The binder covers a mostly helical patch on a bacterial four-helix bundle protein, where leucines, alanines and a methionine lie among arginines and acidic residues.

Target sequence: MDEQQFQQRTKALALRVIRMADALPPRLAARVIGRQIVRSATSVAANYRAACRARARPRAMAHKLDIVLEEADETLFWLDMIVDAGLLPKERLTDLRREANEIVAMTVSSLHTLRTRLKG

The binder is a nanobody with three binding loops, CDR1 to CDR3, numbered sequentially along its chain.

Starting sequence: QVQLQESGGGLVQPGGSLRLSCAASGDIRNIDIVGWYRQSPGKQRELVATITSFGYTYHVYSVKGRFTISRENAKNAWYLQMNSLKPEDTGVYYCHAEDFKFGPSWGQGTQVTVSS

All structures and binding changes here are computed predictions, not laboratory measurements. Each trial modifies the working design, meaning the best so far, and is compared with it.

## Trial 1: I31W

Does the I31W variant gain or lose affinity for the target?

It is predicted to lose a great deal. Binder I31, in CDR1, hydrogen-bonds through its backbone to target R19, whereas the variant has no reliable placement. Tryptophan offers the same backbone, so its bulk may be what unsettles the loop.

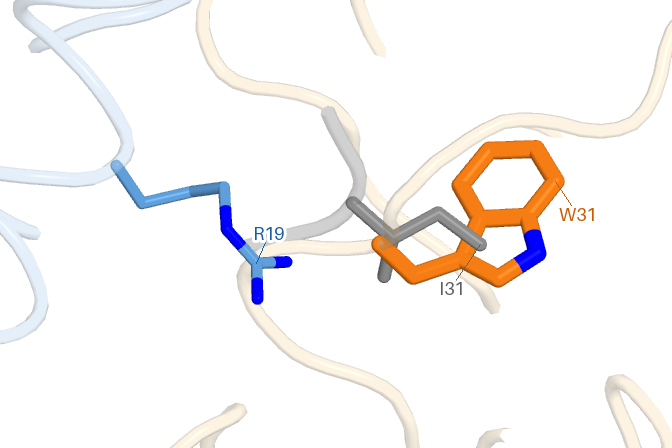
I31W is overlaid on the earlier pose near target R19, with the old side chain gray, the new one orange and target residues blue. Dashes in these pictures mark polar contacts in a single prediction; some don't hold up in repeat predictions, and the text doesn't count them.

## Trial 2: F100E

Does F100E disrupt the binder's association with the target?

Yes, predicted association is severely disrupted. Binder F100, in CDR3, rests against target R19, M20, L93 and L96, and its backbone hydrogen-bonds to target R92. No convincing complex forms with glutamate, probably because burying a charge among these largely greasy neighbours is costly.

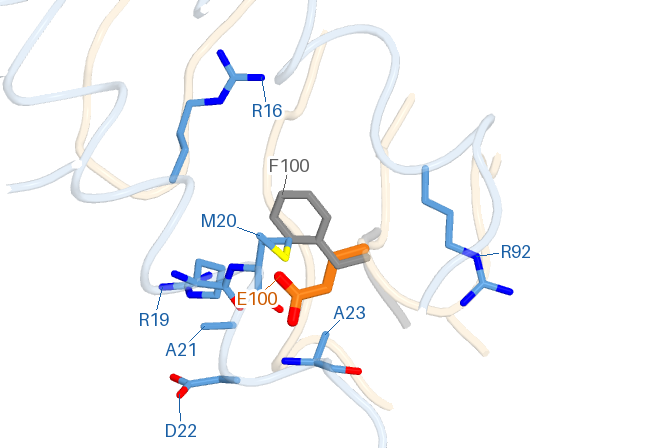
F100E is overlaid on the earlier pose near target R16, R19, M20 and R92.

## Trial 3: F100W

Would the binder bind better or worse after F100W?

Much worse, by prediction. The contacts of binder F100 around target M20, L93 and L96 give way to an uncertain binding position. Tryptophan is still aromatic, which suggests that its larger double ring fits poorly.

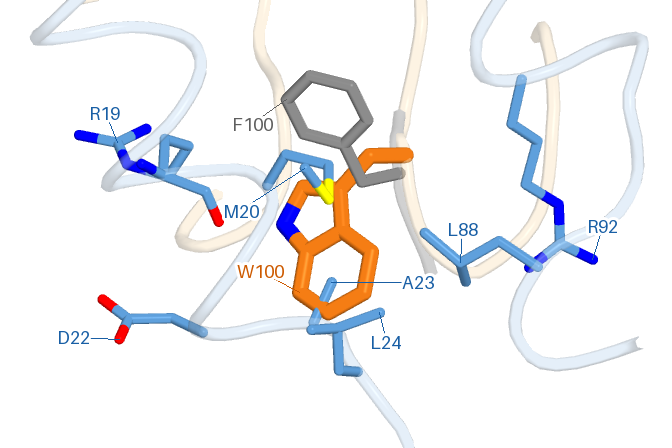
F100W is overlaid on the earlier pose near target R19, M20, A23 and R92.

## Trial 4: G103L

Does affinity rise or fall with G103L?

Predicted affinity falls sharply. Binder G103, in CDR3, only grazes target R92, yet the leucine variant cannot be placed with confidence. The loop may need glycine's small size or backbone freedom.

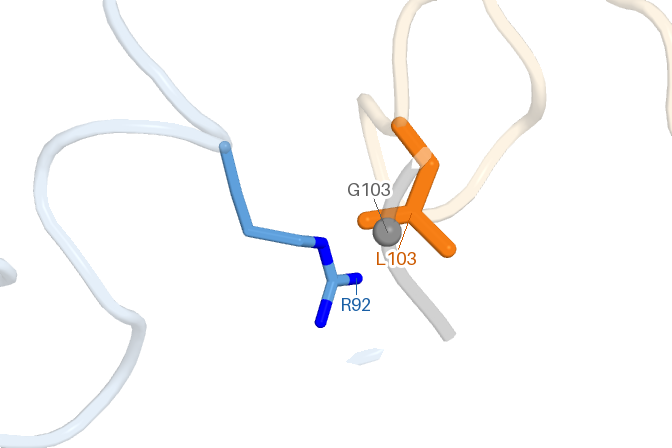
G103L is shown with target R92.

## Trial 5: F100L

Does F100L disrupt association with the target?

Yes, modelled association suffers badly. Leucine is hydrophobic, but no dependable arrangement replaces the packing of binder F100 against target R19, M20, L93 and L96. Greasiness alone seems insufficient without the reach of the flat ring.

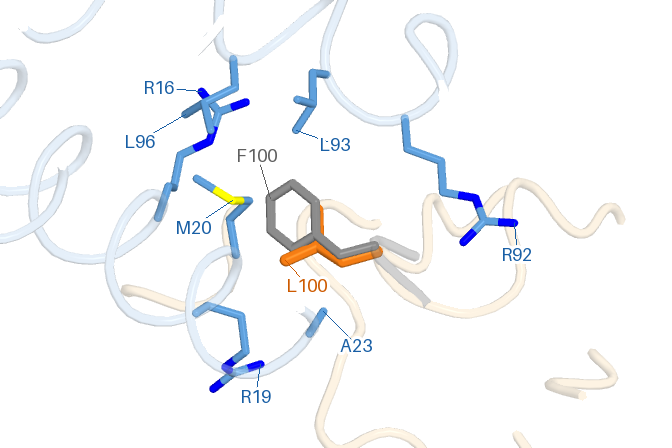
F100L is overlaid on the earlier pose near target R19, M20, L93 and L96.

## Trial 6: F102W

Would binding be better or worse after F102W?

Better, by prediction, and F102W joins the working design. Both rings at this CDR3 position merely brush target R92. Elsewhere, binder N30 gains a hydrogen bond to the backbone of target R19, while binder I33 and F54 settle against target D95 and R16, respectively. The benefit may therefore be indirect, through a change in how the loops sit.

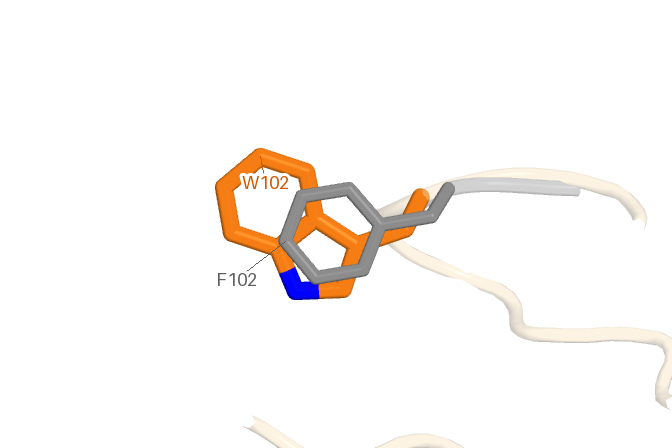
F102W is shown with no target residue close enough to draw.

## Trial 7: R29D + S53Y

Does the R29D + S53Y variant gain or lose affinity?

It gains predicted affinity, and both mutations carry forward. In CDR1, binder R29 now only skims target R19, whereas D29 makes a backbone hydrogen bond to it. In CDR2, Y53 lies against that arginine, as S53 did.

Binder Y56 and F100 pick up target L15 and A23, respectively, while binder N30 loses target R19 and A23. Binder E98 replaces D32 as the acid close to target D95. Removing a positive charge and adding a broad ring could each suit an arginine-rich surface, but their effects cannot be separated here.

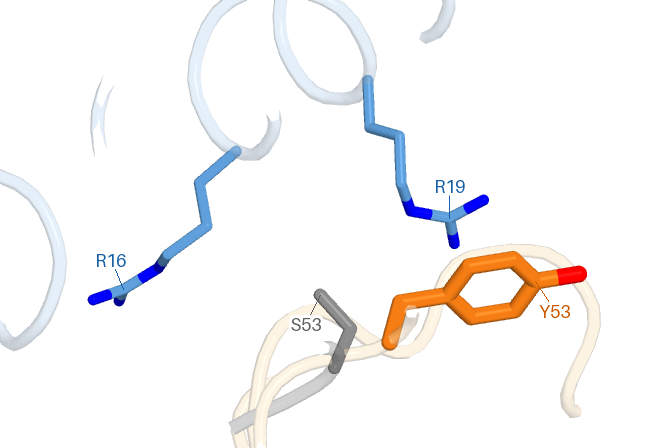
S53Y is shown with target R16 and R19.

## Trial 8: P104G

Does P104G disrupt the binder's association with the target?

Yes, predicted association is much weaker. Binder P104, in CDR3, lightly touches target E91, while glycine keeps no lasting contact, although binder D32 gains packing against target R16. So small a lost contact hardly explains the result; proline's rigidity may help hold the loop in shape.

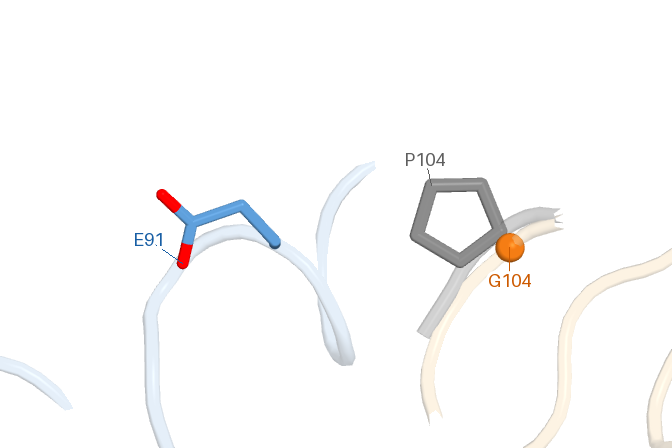
P104G is shown with target E91.

## Trial 9: E98I

Would the binder bind better or worse after E98I?

It is expected to bind better, so E98I enters the working design. Binder E98, in CDR3, presses against target D95, bringing negative charges together. Isoleucine instead rests against target R92. It plausibly relieves the repulsion while offering a nonpolar partner for arginine's hydrocarbon stem.

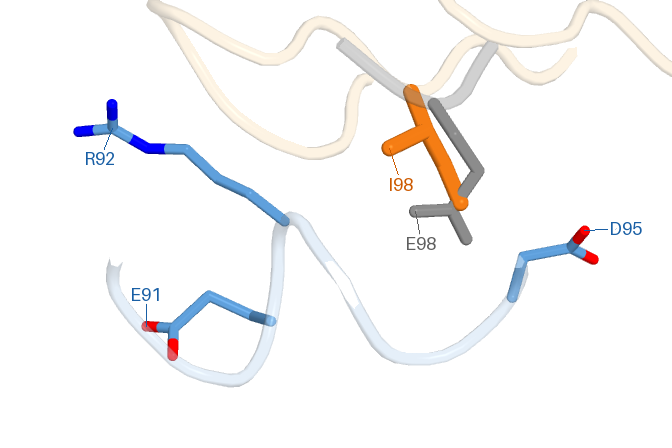
E98I is shown with target E91, R92 and D95.

## Trial 10: F54L

Does the F54L variant gain or lose affinity?

Its computed affinity drops steeply. Binder F54, in CDR2, spans target L15 and R19, whereas leucine meets target A12 and L15. Binder D29 also loses its hydrogen bond to target R19, and binder Y56 and F100 lose target L15 and A23, respectively. The ring's contact with arginine may help seat the surrounding loops.

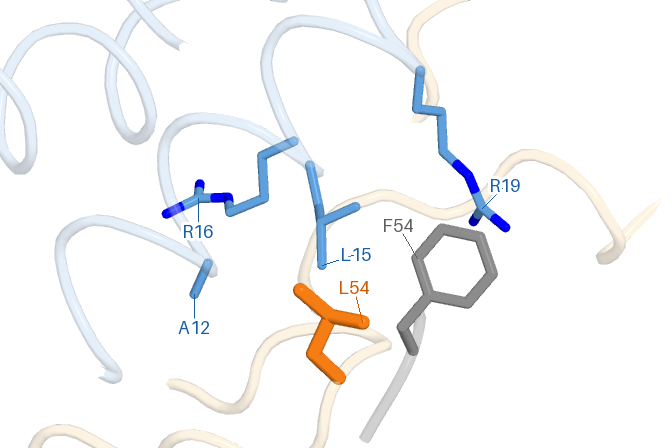
F54L is shown with target A12, L15, R16 and R19.

## Trial 11: I31Q

Does I31Q disrupt association with the target?

Yes, the predicted disruption is large. The backbone hydrogen bond from binder I31 to target R19 disappears, and glutamine finds no stable contact. The binder shifts, its Y56 leaving target A12 and L15 and its I98 leaving target R92. Together with I31W, this suggests that a compact hydrophobic side chain supports CDR1.

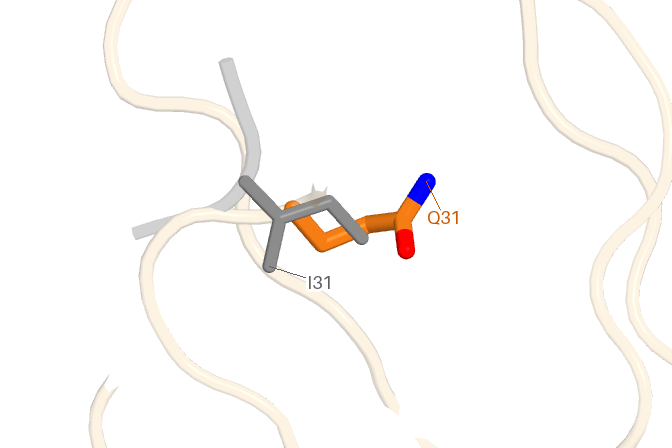
I31Q is shown with the old binder overlaid on the new pose and no target residue close enough to draw.

## Trial 12: F100W

Would the present working design bind better or worse after F100W?

Worse, by prediction, though less severely than in trial 3. Like phenylalanine, tryptophan contacts target R19, M20, A23, L93 and L96 and keeps the backbone hydrogen bond to target R92. These unchanged contacts do not explain the loss; the larger ring may fit with some strain.

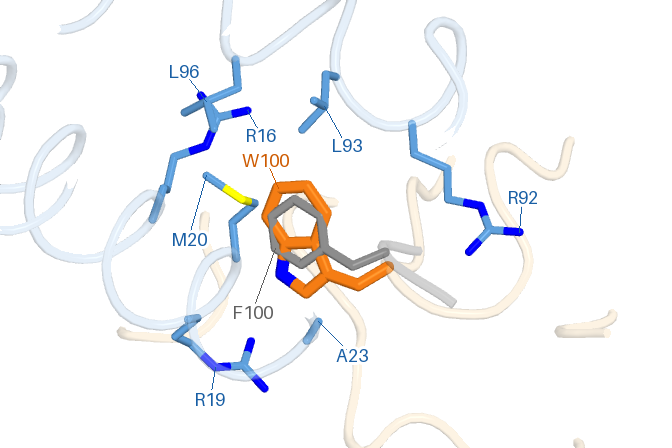
F100W is shown with target R19, M20, A23, R92, L93 and L96.

## Trial 13: D99N + G103Q

Does affinity rise or fall with D99N + G103Q?

Modelled affinity falls greatly. Binder D99 and G103, both in CDR3, make only glancing contact with target R92, yet the variant has no trustworthy placement. Losing glycine could be enough, as G103L suggests, but removing the aspartate's charge may also contribute.

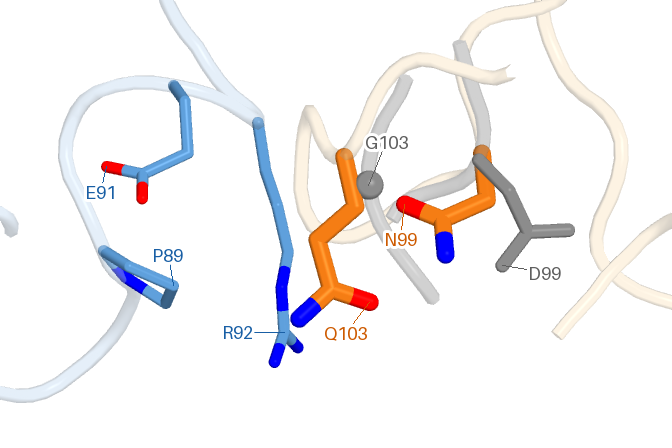
D99N + G103Q is overlaid on the earlier pose near target P89, E91 and R92.

## Trial 14: D32S

Does D32S disrupt the binder's association with the target?

Yes, association is predicted to be far weaker. Binder D32, in CDR1, forms a salt bridge with target R16, and with serine no clear binding position emerges. A short, neutral side chain cannot replace that charge pair, which probably anchors the loop.

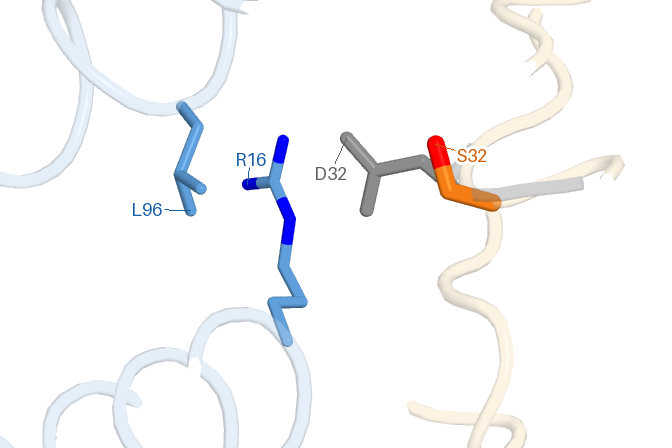
D32S is overlaid on the earlier pose near target R16 and L96.

## Trial 15: F100Y

Would binding be better or worse after F100Y?

It is predicted to be worse. Tyrosine keeps phenylalanine's contacts with target R19, M20, A23 and R92 and adds a hydrogen bond to the backbone of target R16, but loses target L93 and L96. Binder I98 gains contact with target D95. The hydroxyl apparently draws the ring away from the leucines, at a cost the new bond does not repay.

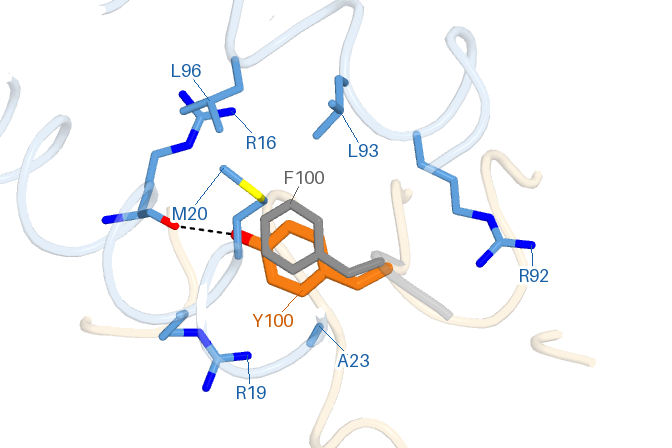
F100Y is shown with target R16, R19, M20, L93 and L96.

## Trial 16: T52S

Does the T52S variant gain or lose affinity?

It suffers a large predicted loss. Binder T52, in CDR2, sits against target R16, which serine scarcely reaches. Binder F54 gains contact with that arginine, while binder Y56 loses target L15. Since the hydroxyl remains, threonine's methyl group likely supplies useful packing.

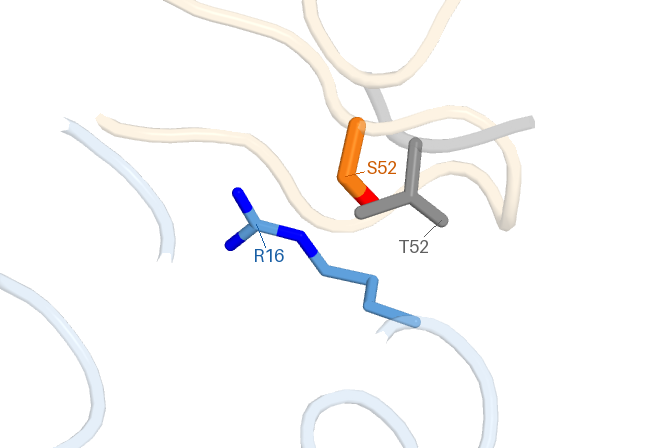
T52S is shown with target R16.

## Trial 17: G103M

Does G103M disrupt association with the target?

Yes, computed association is severely weakened. Binder G103 has only a faint contact with target R92, but methionine leaves the binder without a reliable placement. A flexible chain fares as poorly as branched leucine, strengthening the inference that this loop needs glycine.

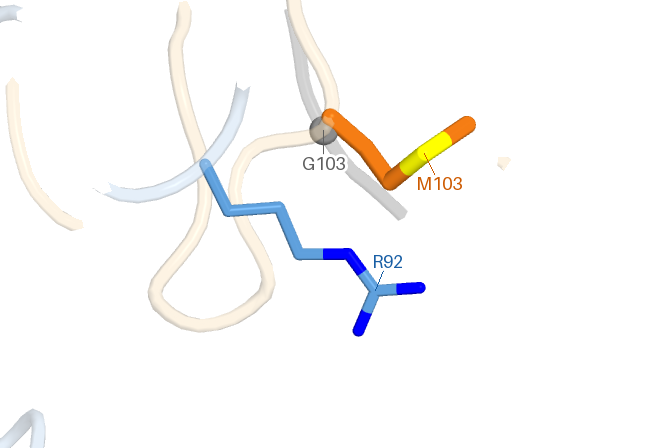
G103M is overlaid on the earlier pose near target R92.

## Trial 18: I31F + Y53S

Would the binder bind better or worse after I31F + Y53S?

Far worse, by prediction. Binder F31 keeps isoleucine's backbone hydrogen bond to target R19, but S53 only brushes that arginine where Y53 lay against it. Binder D29 and F54 also lose their hold on it, and binder Y56 trades target L15 for target R9. Uncovering the arginine may explain the loss, though neither mutation can be blamed alone.

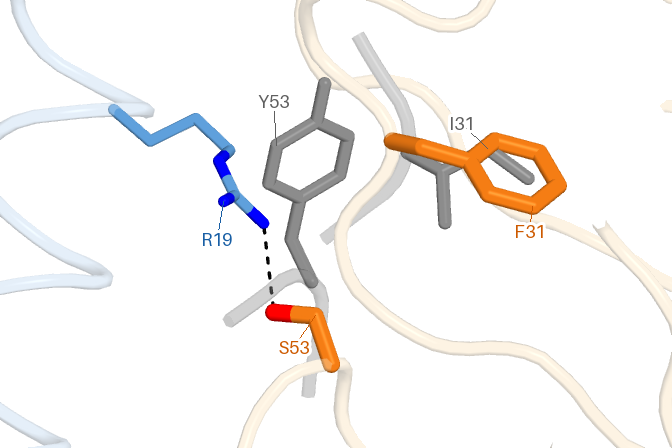
I31F + Y53S is shown with target R19.

## What the target wants

The best design carries R29D + S53Y + E98I + F102W. Its interface is confidently modelled, and it is predicted to bind far better than the starting design.

Final sequence: QVQLQESGGGLVQPGGSLRLSCAASGDIDNIDIVGWYRQSPGKQRELVATITYFGYTYHVYSVKGRFTISRENAKNAWYLQMNSLKPEDTGVYYCHAIDFKWGPSWGQGTQVTVSS

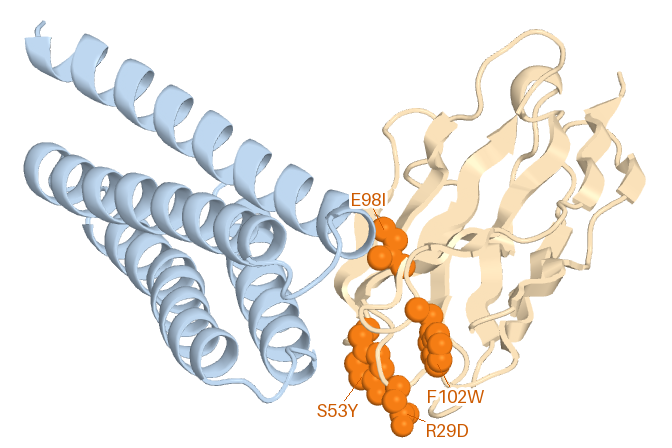
The final complex shows the target in pale blue, the binder in pale orange and the side chains that differ from the start as orange spheres.

The predictions favor phenylalanine at binder position 100, against target R19, M20, A23, L93 and L96; glutamate, leucine, tryptophan and tyrosine all do worse. They also favor surrounding target R19 with the rings of binder Y53 and F54 and backbone hydrogen bonds from binder D29 and I31, although D29 and Y53 are never tested singly. Target R16 is best met by an acid at binder position 32 and threonine at 52. Near target R92 and D95, nonpolar isoleucine is preferred to glutamate at binder position 98.

The predictions also favor binder residues that probably shape the loops: isoleucine at 31, tryptophan at 102, glycine at 103 and proline at 104. They argue against placing an acid beside target D95, stripping contacts from target R16 and R19, or assuming that a loop residue is free to change because it hardly touches the target.